# Recognition of a Halomicrobium winged helix-turn-helix protein by a minibinder

Target sequence: MKQENAPKQSTEDLLEILADPRRRFVLSHLSRNGPATLYELSSRLAEVEDVDSAADCPDSLTTQLYHVHLPKLEEAGLITYDPVNHDVEPVDIDDERISGLLRLASEADDVSE

Starting binder sequence: MRSERERREAREEIEALIELMRRALRSGNLDTLRFYPRMAKALERITGHPEFAPEVRELRRYYREAERALRRRR

Folding the sequences together gives this model.
Amino acid sequence: MKQENAPKQSTEDLLEILADPRRRFVLSHLSRNGPATLYELSSRLAEVEDVDSAADCPDSLTTQLYHVHLPKLEEAGLITYDPVNHDVEPVDIDDERISGLLRLASEADDVSE
Amino acid sequence: MRSERERREAREEIEALIELMRRALRSGNLDTLRFYPRMAKALERITGHPEFAPEVRELRRYYREAERALRRRR
């Protein structure tokens, strides 16, 4: 049986959260533009992925963000989500380990090209 | 000079990436095979001090293997 710990994310958990390109897109968008709605995020994501010939429709992206990606990001303490207004806001991270991992992920996206 | 905290954090990051790349190689998940090698290369650049040489060598072995696996899946 897994022992319950405080709700701090391990380095492995954070790296798994960051491994998904849609979750990295959300974090990058909020960092550059500030708060955004669920629908704004899904619309912008659909535009970016349409270049890949990905077949996901906008409603599917909205559903995935709402049910999968935003909850994972919020549980990790990286965003907050207002379910009434559908506003998504970045969290000001005061944990140096988390801030360092986010910076590393951003550098990794920049380096490969 | 790096502090003891910074050294401990760097080792934790290296160890986590090695484990995650091992899992990515077993599972073949394309998103993780594309991303974790990039993280590893960025981390290697930051931790280029000799005190991490064994950990960096192990990290390199895994991300090179991941890159080869990705090429096979084109």
């Amino acid at each position: 049986m897994k022992q319950e710990n405080a709700p701090k994310q391990s380095t492995e958990d954070l790296l798994e959260i960051l491994a998904d390109p849609r979750r990295r897109f959300v974090l990058s968008h909020l960092s550059r533009n500030g708060p955004a709605t669920l629908y704004e995020l899904s619309s912008r994501l659909a535009e970016v992925e349409d270049v890949d010939s990905a077949a996901d429709c906008p409603d599917s992206l909205t559903t995935q963000l709402y049910h999968v990606h935003l909850p994972k990001l919020e549980e990790a303490g990286l965003i907050t989500y207002d379910p009434v207004n559908h506003d998504v806001e970045p969290v000001d991270i005061d944990d140096e380990r988390i801030s360092g991992l986010l910076r590393l992920a951003s550098e990794a996206d920049d380096v490969s090209e | 000079m790096r502090s003891e905290r910074e050294r401990r954090e760097a080792r934790e990051e290296i160890e986590a990436l090695i484990e995650l790349m091992r899992r990515a190689l077993r599972s073949g998940n394309l998103d993780t095979l594309r991303f974790y090698p990039r993280m590893a290369k960025a981390l290697e650049r930051i931790t280029g001090h000799p005190e991490f040489a064994p950990e960096v060598r192990e990290l390199r072995r895994y991300y090179r293997e991941a890159e080869r696996a990705l090429r096979r899946r084109r």

The target was a winged helix-turn-helix domain-containing protein from Halomicrobium, possibly one domain of it. The site combined two mainly helical stretches, Thr11 to Arg24 and Glu96 to Glu113, where leucines and alanines lay among charged residues. The 74-residue binder faced it with two helices.

All structures and binding outcomes were computed rather than measured. Each round was compared with the parent sequence, the best design up to that point.

## Round 1: Leu20His + Arg38Thr

Leu20His + Arg38Thr was predicted to disfavor binding strongly. Binder Leu20, in the first helix, had packed against target Glu12, Leu15 and Glu16, and binder Arg38, in the second, against target Ala108. The variant could not be placed reliably. A polar ring may suit the leucine's niche poorly, but neither substitution was tested alone.

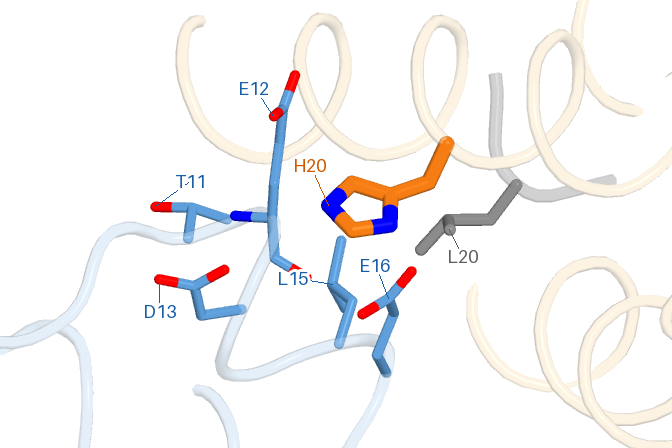
Leu20His near target Glu12, Leu15 and Glu16, with the old side chain gray, the new one orange and target residues blue. The close-ups each come from a single predicted structure, whose polar contacts are dashed; the discussion ignores those that don't recur across predictions.

## Round 2: Ala42Tyr + Ile46Lys

With Ala42Tyr + Ile46Lys, the modelled complex seemed more tightly bound. Binder Ala42, in the second helix, had touched only target Ala108. Tyrosine also reached target Leu104, Glu107 and Val111 and hydrogen-bonded to Glu107, plausibly helping by covering more surface. Binder Lys46, like the isoleucine, only grazed target Leu104 and Glu107. Binder Arg38 gained a salt bridge to target Asp109, though it also approached the like-charged target Arg24. The variant became the parent sequence.

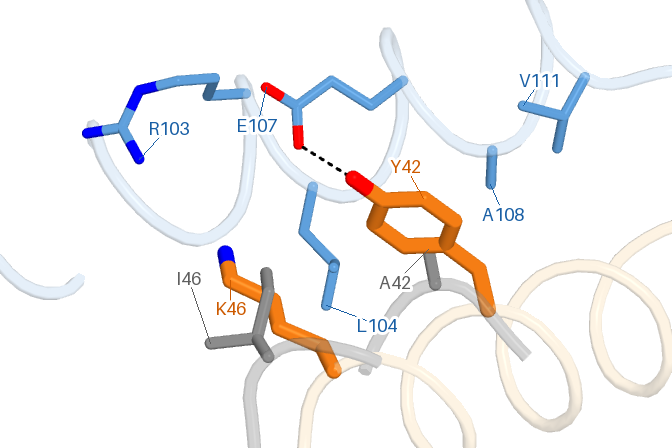
Ala42Tyr + Ile46Lys near target Leu104, Glu107, Ala108 and Val111.

## Round 3: Glu12Ile + Phe35Tyr

The Glu12Ile + Phe35Tyr variant probably bound far worse, by prediction. Binder Glu12 had only brushed target Thr11 and Arg97, whereas binder Phe35 had nestled among target Leu18, Ala19, Arg24 and Ala105. No dependable arrangement emerged. The tyrosine hydroxyl may have fitted this largely nonpolar pocket poorly, although the isoleucine could also have contributed.

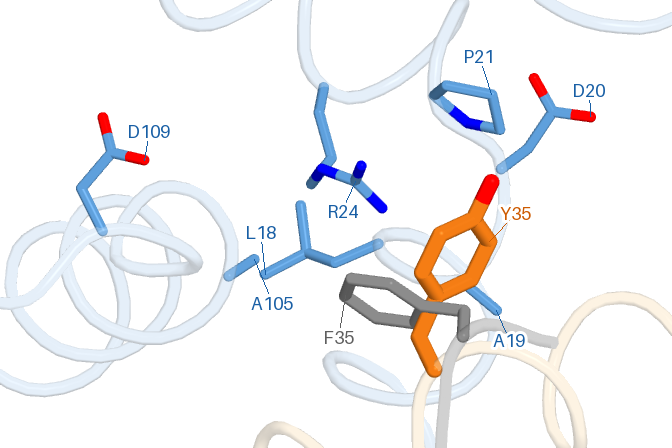
Phe35Tyr near target Leu18, Ala19, Arg24 and Ala105.

## Round 4: Glu9Asp + Arg38Glu

Glu9Asp + Arg38Glu weighed heavily against predicted binding. Binder Glu9 had rested on target Arg97, and binder Arg38 had paired with target Asp109. The variant's position was uncertain, but reversing the charge beside Asp109 could have turned attraction into repulsion.

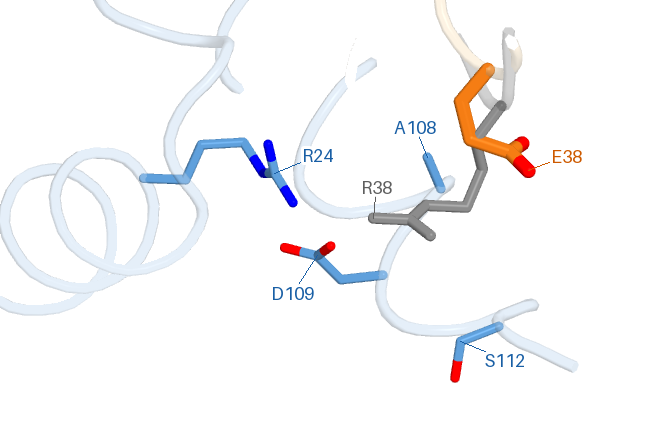
Arg38Glu near target Arg24, Ala108 and Asp109.

## Round 5: Thr32Tyr + Phe35Ile

With Thr32Tyr + Phe35Ile, the computed complex seemed much looser. Binder Thr32 had scarcely met target Ala19, and the variant had no well-defined binding mode. A branched isoleucine may not have filled the space of binder Phe35's flat ring, or the bulky tyrosine may have crowded the edge.

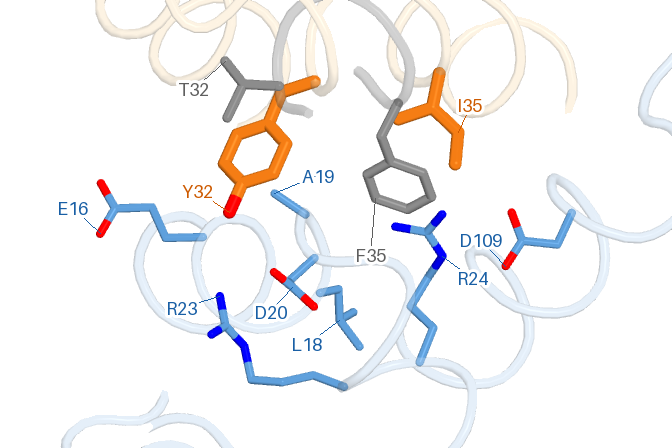
Thr32Tyr + Phe35Ile laid onto the parent's pose, near target Leu18, Ala19 and Arg24.

## Round 6: Glu9Ile + Glu13Ile

The Glu9Ile + Glu13Ile variant was predicted to bind better. In the binder's first helix, Ile9 kept the contact with target Arg97 and added target Glu96, while Ile13 extended from target Leu101 to Leu104. Replacing carboxylates with hydrocarbon probably made these surfaces easier to bury. Binder Glu12 also gained a hydrogen bond to target Thr11, while binder Ala16 left target Glu12. Both substitutions entered the parent sequence.

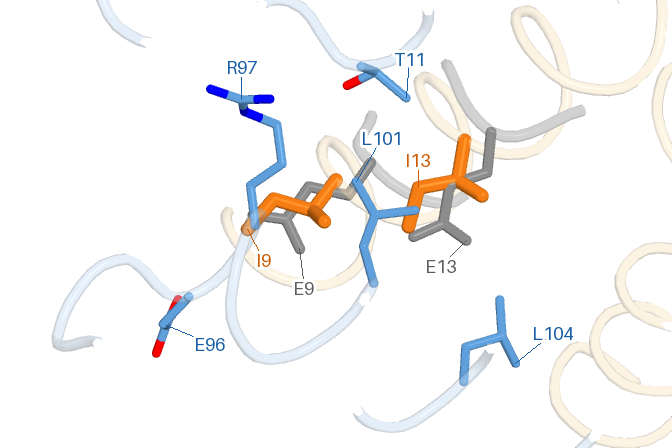
Glu9Ile + Glu13Ile near target Glu96, Arg97, Leu101 and Leu104.

## Round 7: Glu12Asp + Leu43Val

Glu12Asp + Leu43Val disfavored binding in the model. The shorter binder Asp12 lost the hydrogen bond to target Thr11. Binder Val43 still met target Leu104, as leucine had, but neighboring binder Tyr42 no longer did. Despite small gains elsewhere, packing around Leu104 may have loosened.

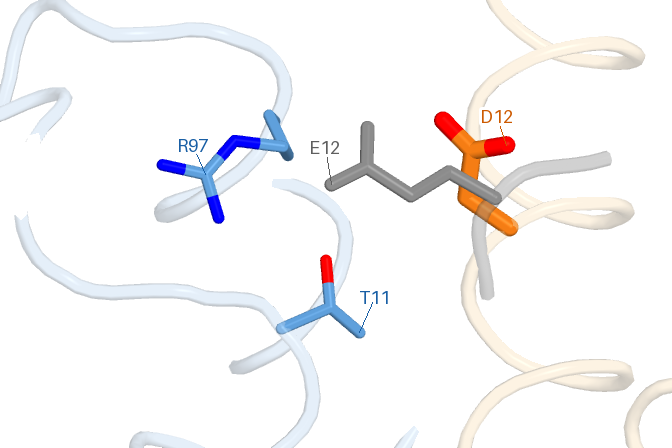
Glu12Asp near target Thr11 and Arg97.

## Round 8: Arg23Lys + Arg38Lys

With Arg23Lys + Arg38Lys, the predicted complex seemed more loosely bound. Binder Arg23 had formed salt bridges with target Glu12 and Glu16; lysine, with its more compact charged group, kept only the first. At binder position 38, packing on target Ala108 gave way to a salt bridge with target Asp109. Keeping the charges had not kept the contacts.

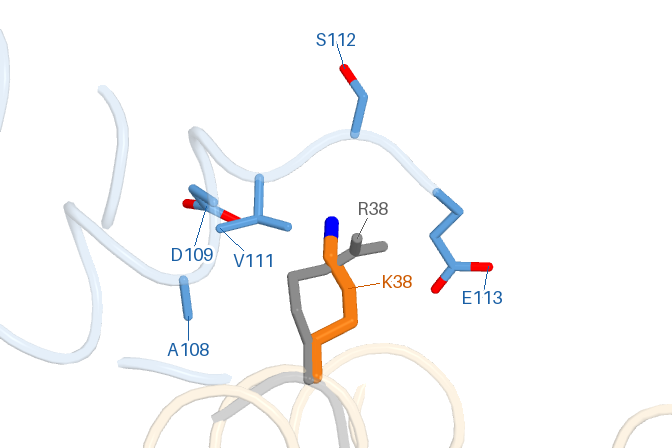
Arg38Lys near target Ala108, Asp109 and Val111.

## Round 9: Glu19Asp + Leu20Arg + Phe35Tyr + Met39Arg

The Glu19Asp + Leu20Arg + Phe35Tyr + Met39Arg variant was expected to bind far worse. Binder Glu19 had been peripheral, but binder Leu20, Phe35 and Met39 were central, with Met39 lying against target Leu15, Leu104 and Ala105. No credible complex resulted, perhaps because charged and polar groups are costly to bury there.

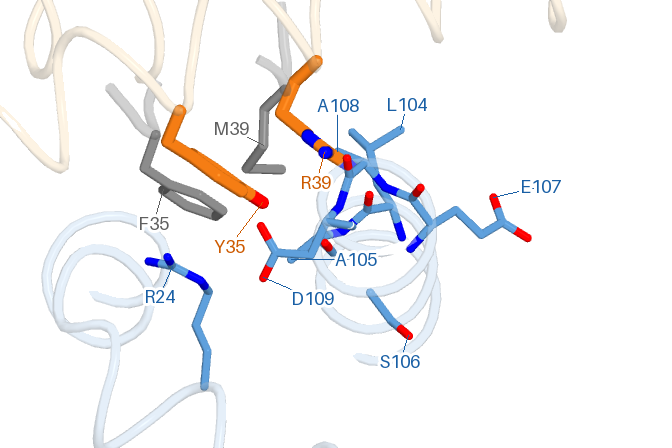
Phe35Tyr + Met39Arg laid onto the parent's pose, near target Arg24, Leu104 and Ala105.

## Round 10: Arg23Lys + Leu43Val

Arg23Lys + Leu43Val worked against predicted binding. Binder Lys23 lost both of arginine's salt bridges, and binder Val43 stayed on target Leu104. The valine's recurrence from round 7 suggested that the longer leucine fitted better, although the contacts did not establish this.

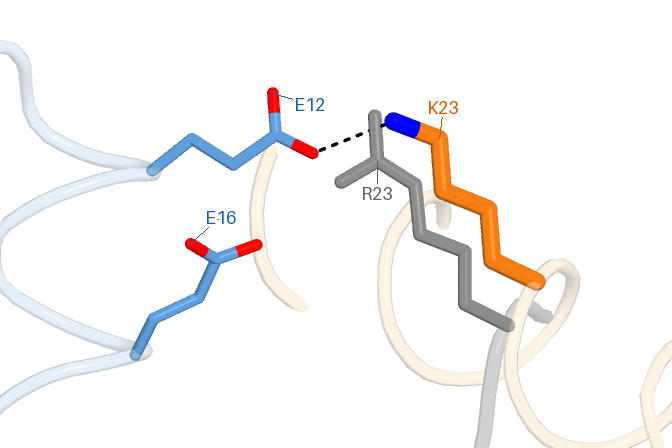
Arg23Lys near target Glu12 and Glu16.

## Round 11: Glu12Asp + Ala16Ser

With Glu12Asp + Ala16Ser, the modelled complex seemed about as tightly bound. Binder Asp12 kept the hydrogen bond to target Thr11 this time, and binder Ser16 rested on Thr11 as alanine had. Aspartate alone therefore seemed unlikely to explain round 7. The parent sequence was retained.

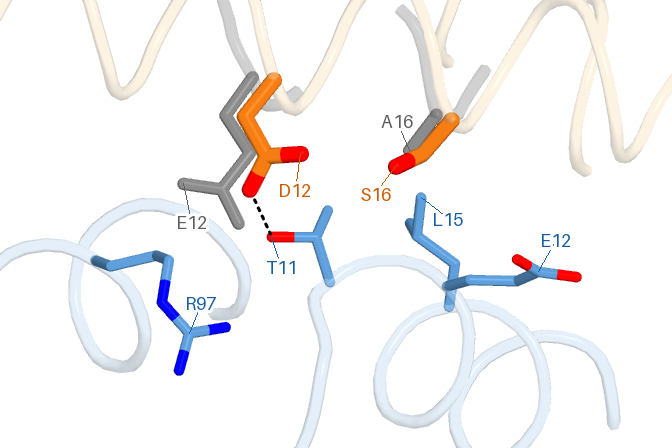
Glu12Asp + Ala16Ser near target Thr11, Glu12 and Leu15.

## Round 12: Ile13Pro + Phe35Leu

The Ile13Pro + Phe35Leu variant was computed to bind far worse. Binder Ile13 had covered target Leu101 and Leu104, and the variant found no reliable placement. Proline could have distorted the first helix, while leucine may have underfilled the pocket of binder Phe35.

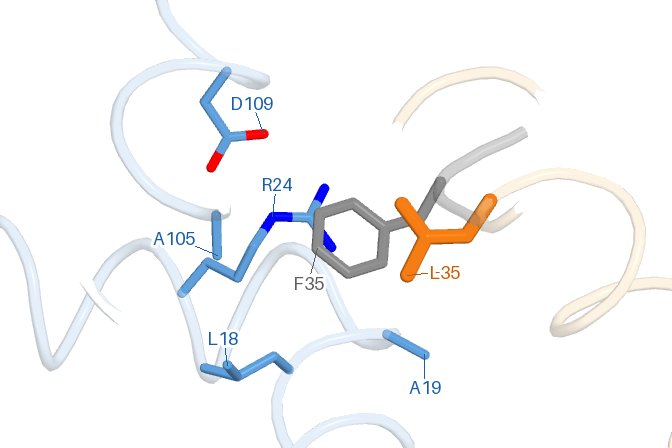
Phe35Leu near target Leu18, Ala19, Arg24 and Ala105.

## Round 13: Glu12Trp + Ala16Val + Tyr36Val + Leu43Lys

Glu12Trp + Ala16Val + Tyr36Val + Leu43Lys strongly disfavored predicted binding. The binder shifted: its Trp12 left target Thr11 for Leu14, Arg97, Ile98 and Leu101, and its Val16 moved from Thr11 to Leu101. Binder Tyr36 had packed on target Leu15 and Ala19 and hydrogen-bonded to the Leu15 backbone; valine made no lasting contact. Binder Lys43 remained on target Leu104, bringing charge to a nonpolar surface. The new packing apparently did not repay these changes.

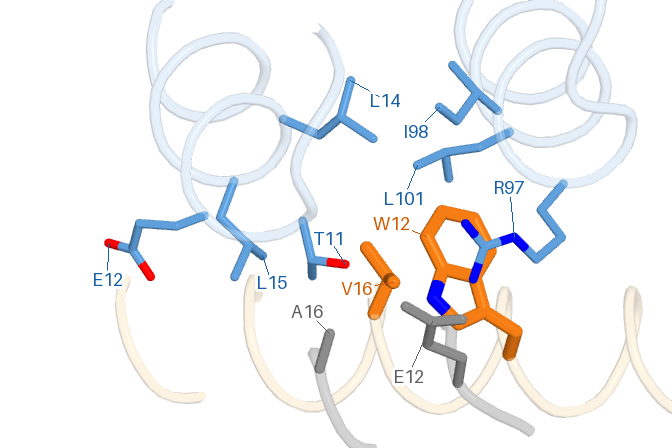
Glu12Trp + Ala16Val near target Thr11, Leu14, Arg97, Ile98 and Leu101.

## Round 14: Glu6Asp + Glu12Ile + Phe35Met + Leu43Ile

With Glu6Asp + Glu12Ile + Phe35Met + Leu43Ile, the predicted complex seemed far looser. Binder Glu6 had lain near the like-charged target Glu96, and binder Leu43 on target Leu104. The new contacts could not be resolved. Binder Ile12 could not replace glutamate's hydrogen bond to target Thr11, and flexible methionine may have been a poor substitute for the rigid Phe35 ring.

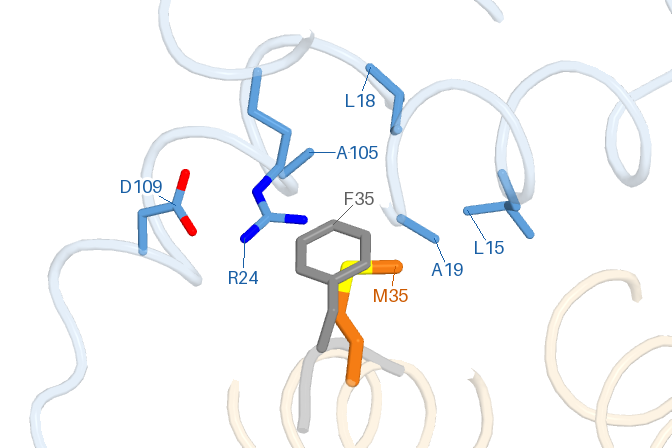
Phe35Met near target Leu18, Ala19, Arg24 and Ala105.

## Round 15: Arg23Lys + Asp31Gln

The Arg23Lys + Asp31Gln variant was predicted to bind about equally well. Binder Lys23 again lost the salt bridges. Binder Asp31 had sat on target Pro21, near the like-charged target Asp20; neutral glutamine removed that repulsion, kept Pro21 and hydrogen-bonded to the target Ala19 backbone. Gain and loss may have cancelled, and the parent sequence stood.

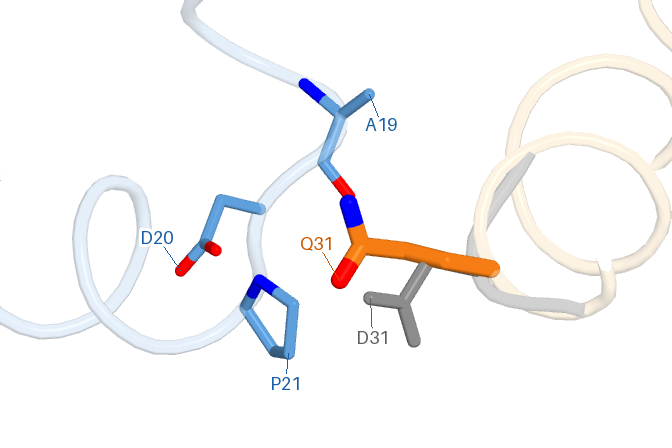
Asp31Gln near target Ala19, Asp20 and Pro21.

## Round 16: Arg23Lys + Asp31Gln + Arg38Lys + Tyr42Val

Arg23Lys + Asp31Gln + Arg38Lys + Tyr42Val favored binding in the prediction. Binder Lys23 again lacked salt bridges, and Gln31 packed on target Ala19 and Pro21. Binder Val42 kept target Leu104, Glu107 and Ala108 but surrendered tyrosine's hydrogen bond and its contact with target Val111. Binder Lys38 now reached Val111 and hydrogen-bonded to its backbone. Binder Phe35 and Met39 gained target Ala108, with Phe35 leaving target Ala19.

Comparison with round 15 pointed to positions 38 and 42. The smaller valine may have made room for a lysine placement unavailable in round 8. All four substitutions were carried forward.

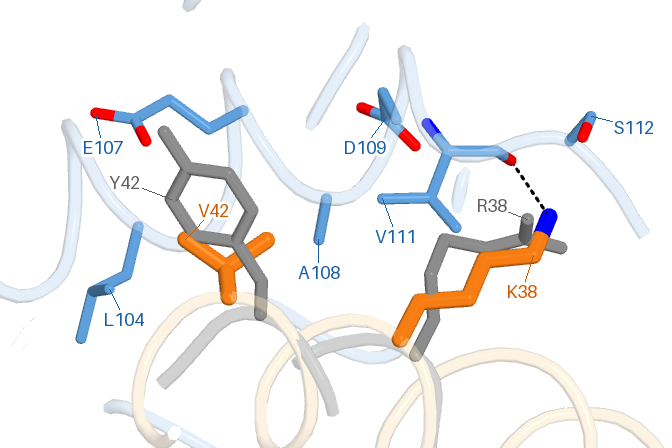
Arg38Lys + Tyr42Val near target Leu104, Glu107, Ala108 and Val111.

## Round 17: Arg5Lys + Ala16Ser

With Arg5Lys + Ala16Ser, the computed complex seemed just as tightly bound. Binder Lys5 lost arginine's salt bridge to target Glu96, and binder Ser16 again preserved the contact with target Thr11. That salt bridge apparently mattered little. The parent sequence was kept.

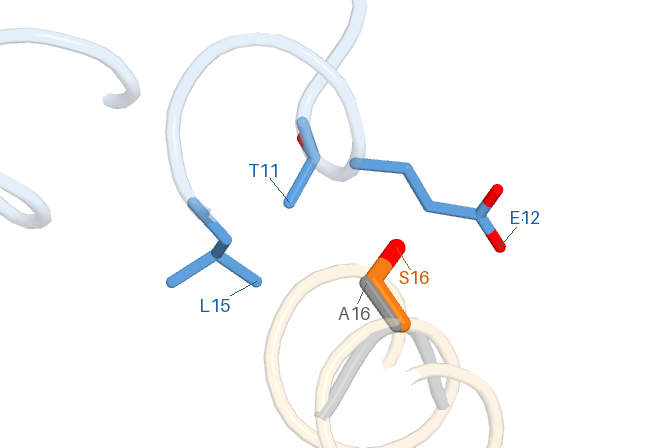
Ala16Ser near target Thr11, Glu12 and Leu15.

## The resulting design

Final binder sequence: MRSERERRIAREIIEALIELMRKALRSGNLQTLRFYPKMAKVLERKTGHPEFAPEVRELRRYYREAERALRRRR

The best design came from round 16 and differed from the start by Glu9Ile + Glu13Ile + Arg23Lys + Asp31Gln + Arg38Lys + Ala42Val + Ile46Lys. It was predicted to bind far better than the start, with a confidently modelled interface.

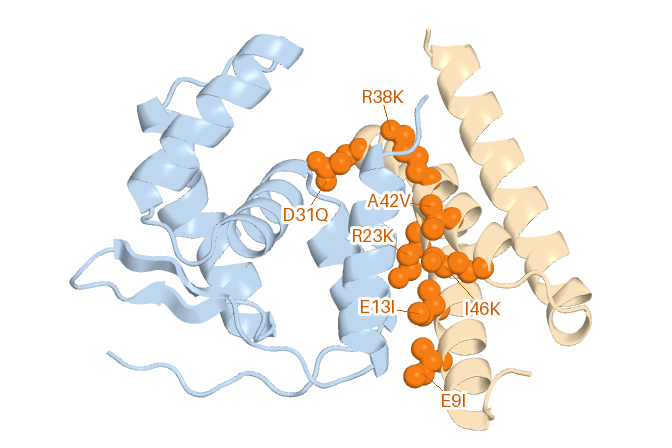
The whole final complex, with the target pale blue, the binder pale orange and side chains differing from the start as orange spheres.

## What the target wants from a binder

The predictions favored a nonpolar core of binder Leu17, Leu20, Phe35, Met39 and Leu43 over target Leu15, Leu104, Ala105 and Ala108, with binder Tyr36 hydrogen-bonding to the Leu15 backbone. Every variant lacking Phe35 fared far worse, although each carried other substitutions. Isoleucines at binder positions 9 and 13 extended the packing over target Glu96, Arg97 and Leu101.

At the rim, the models preferred a short or medium acidic side chain at binder position 12, a small one at 16, and neutral glutamine at 31 beside target Asp20. Binder Lys38 was favored in company with Val42, while Lys46 ultimately paired with target Glu107. Salt bridges from binder positions 5 and 23 appeared dispensable in the right setting.

Judging from combined substitutions, the predictions argued against charge in the core, an acid at binder position 38, a shortened Leu43, nonpolar residues at position 12 and proline in the first helix.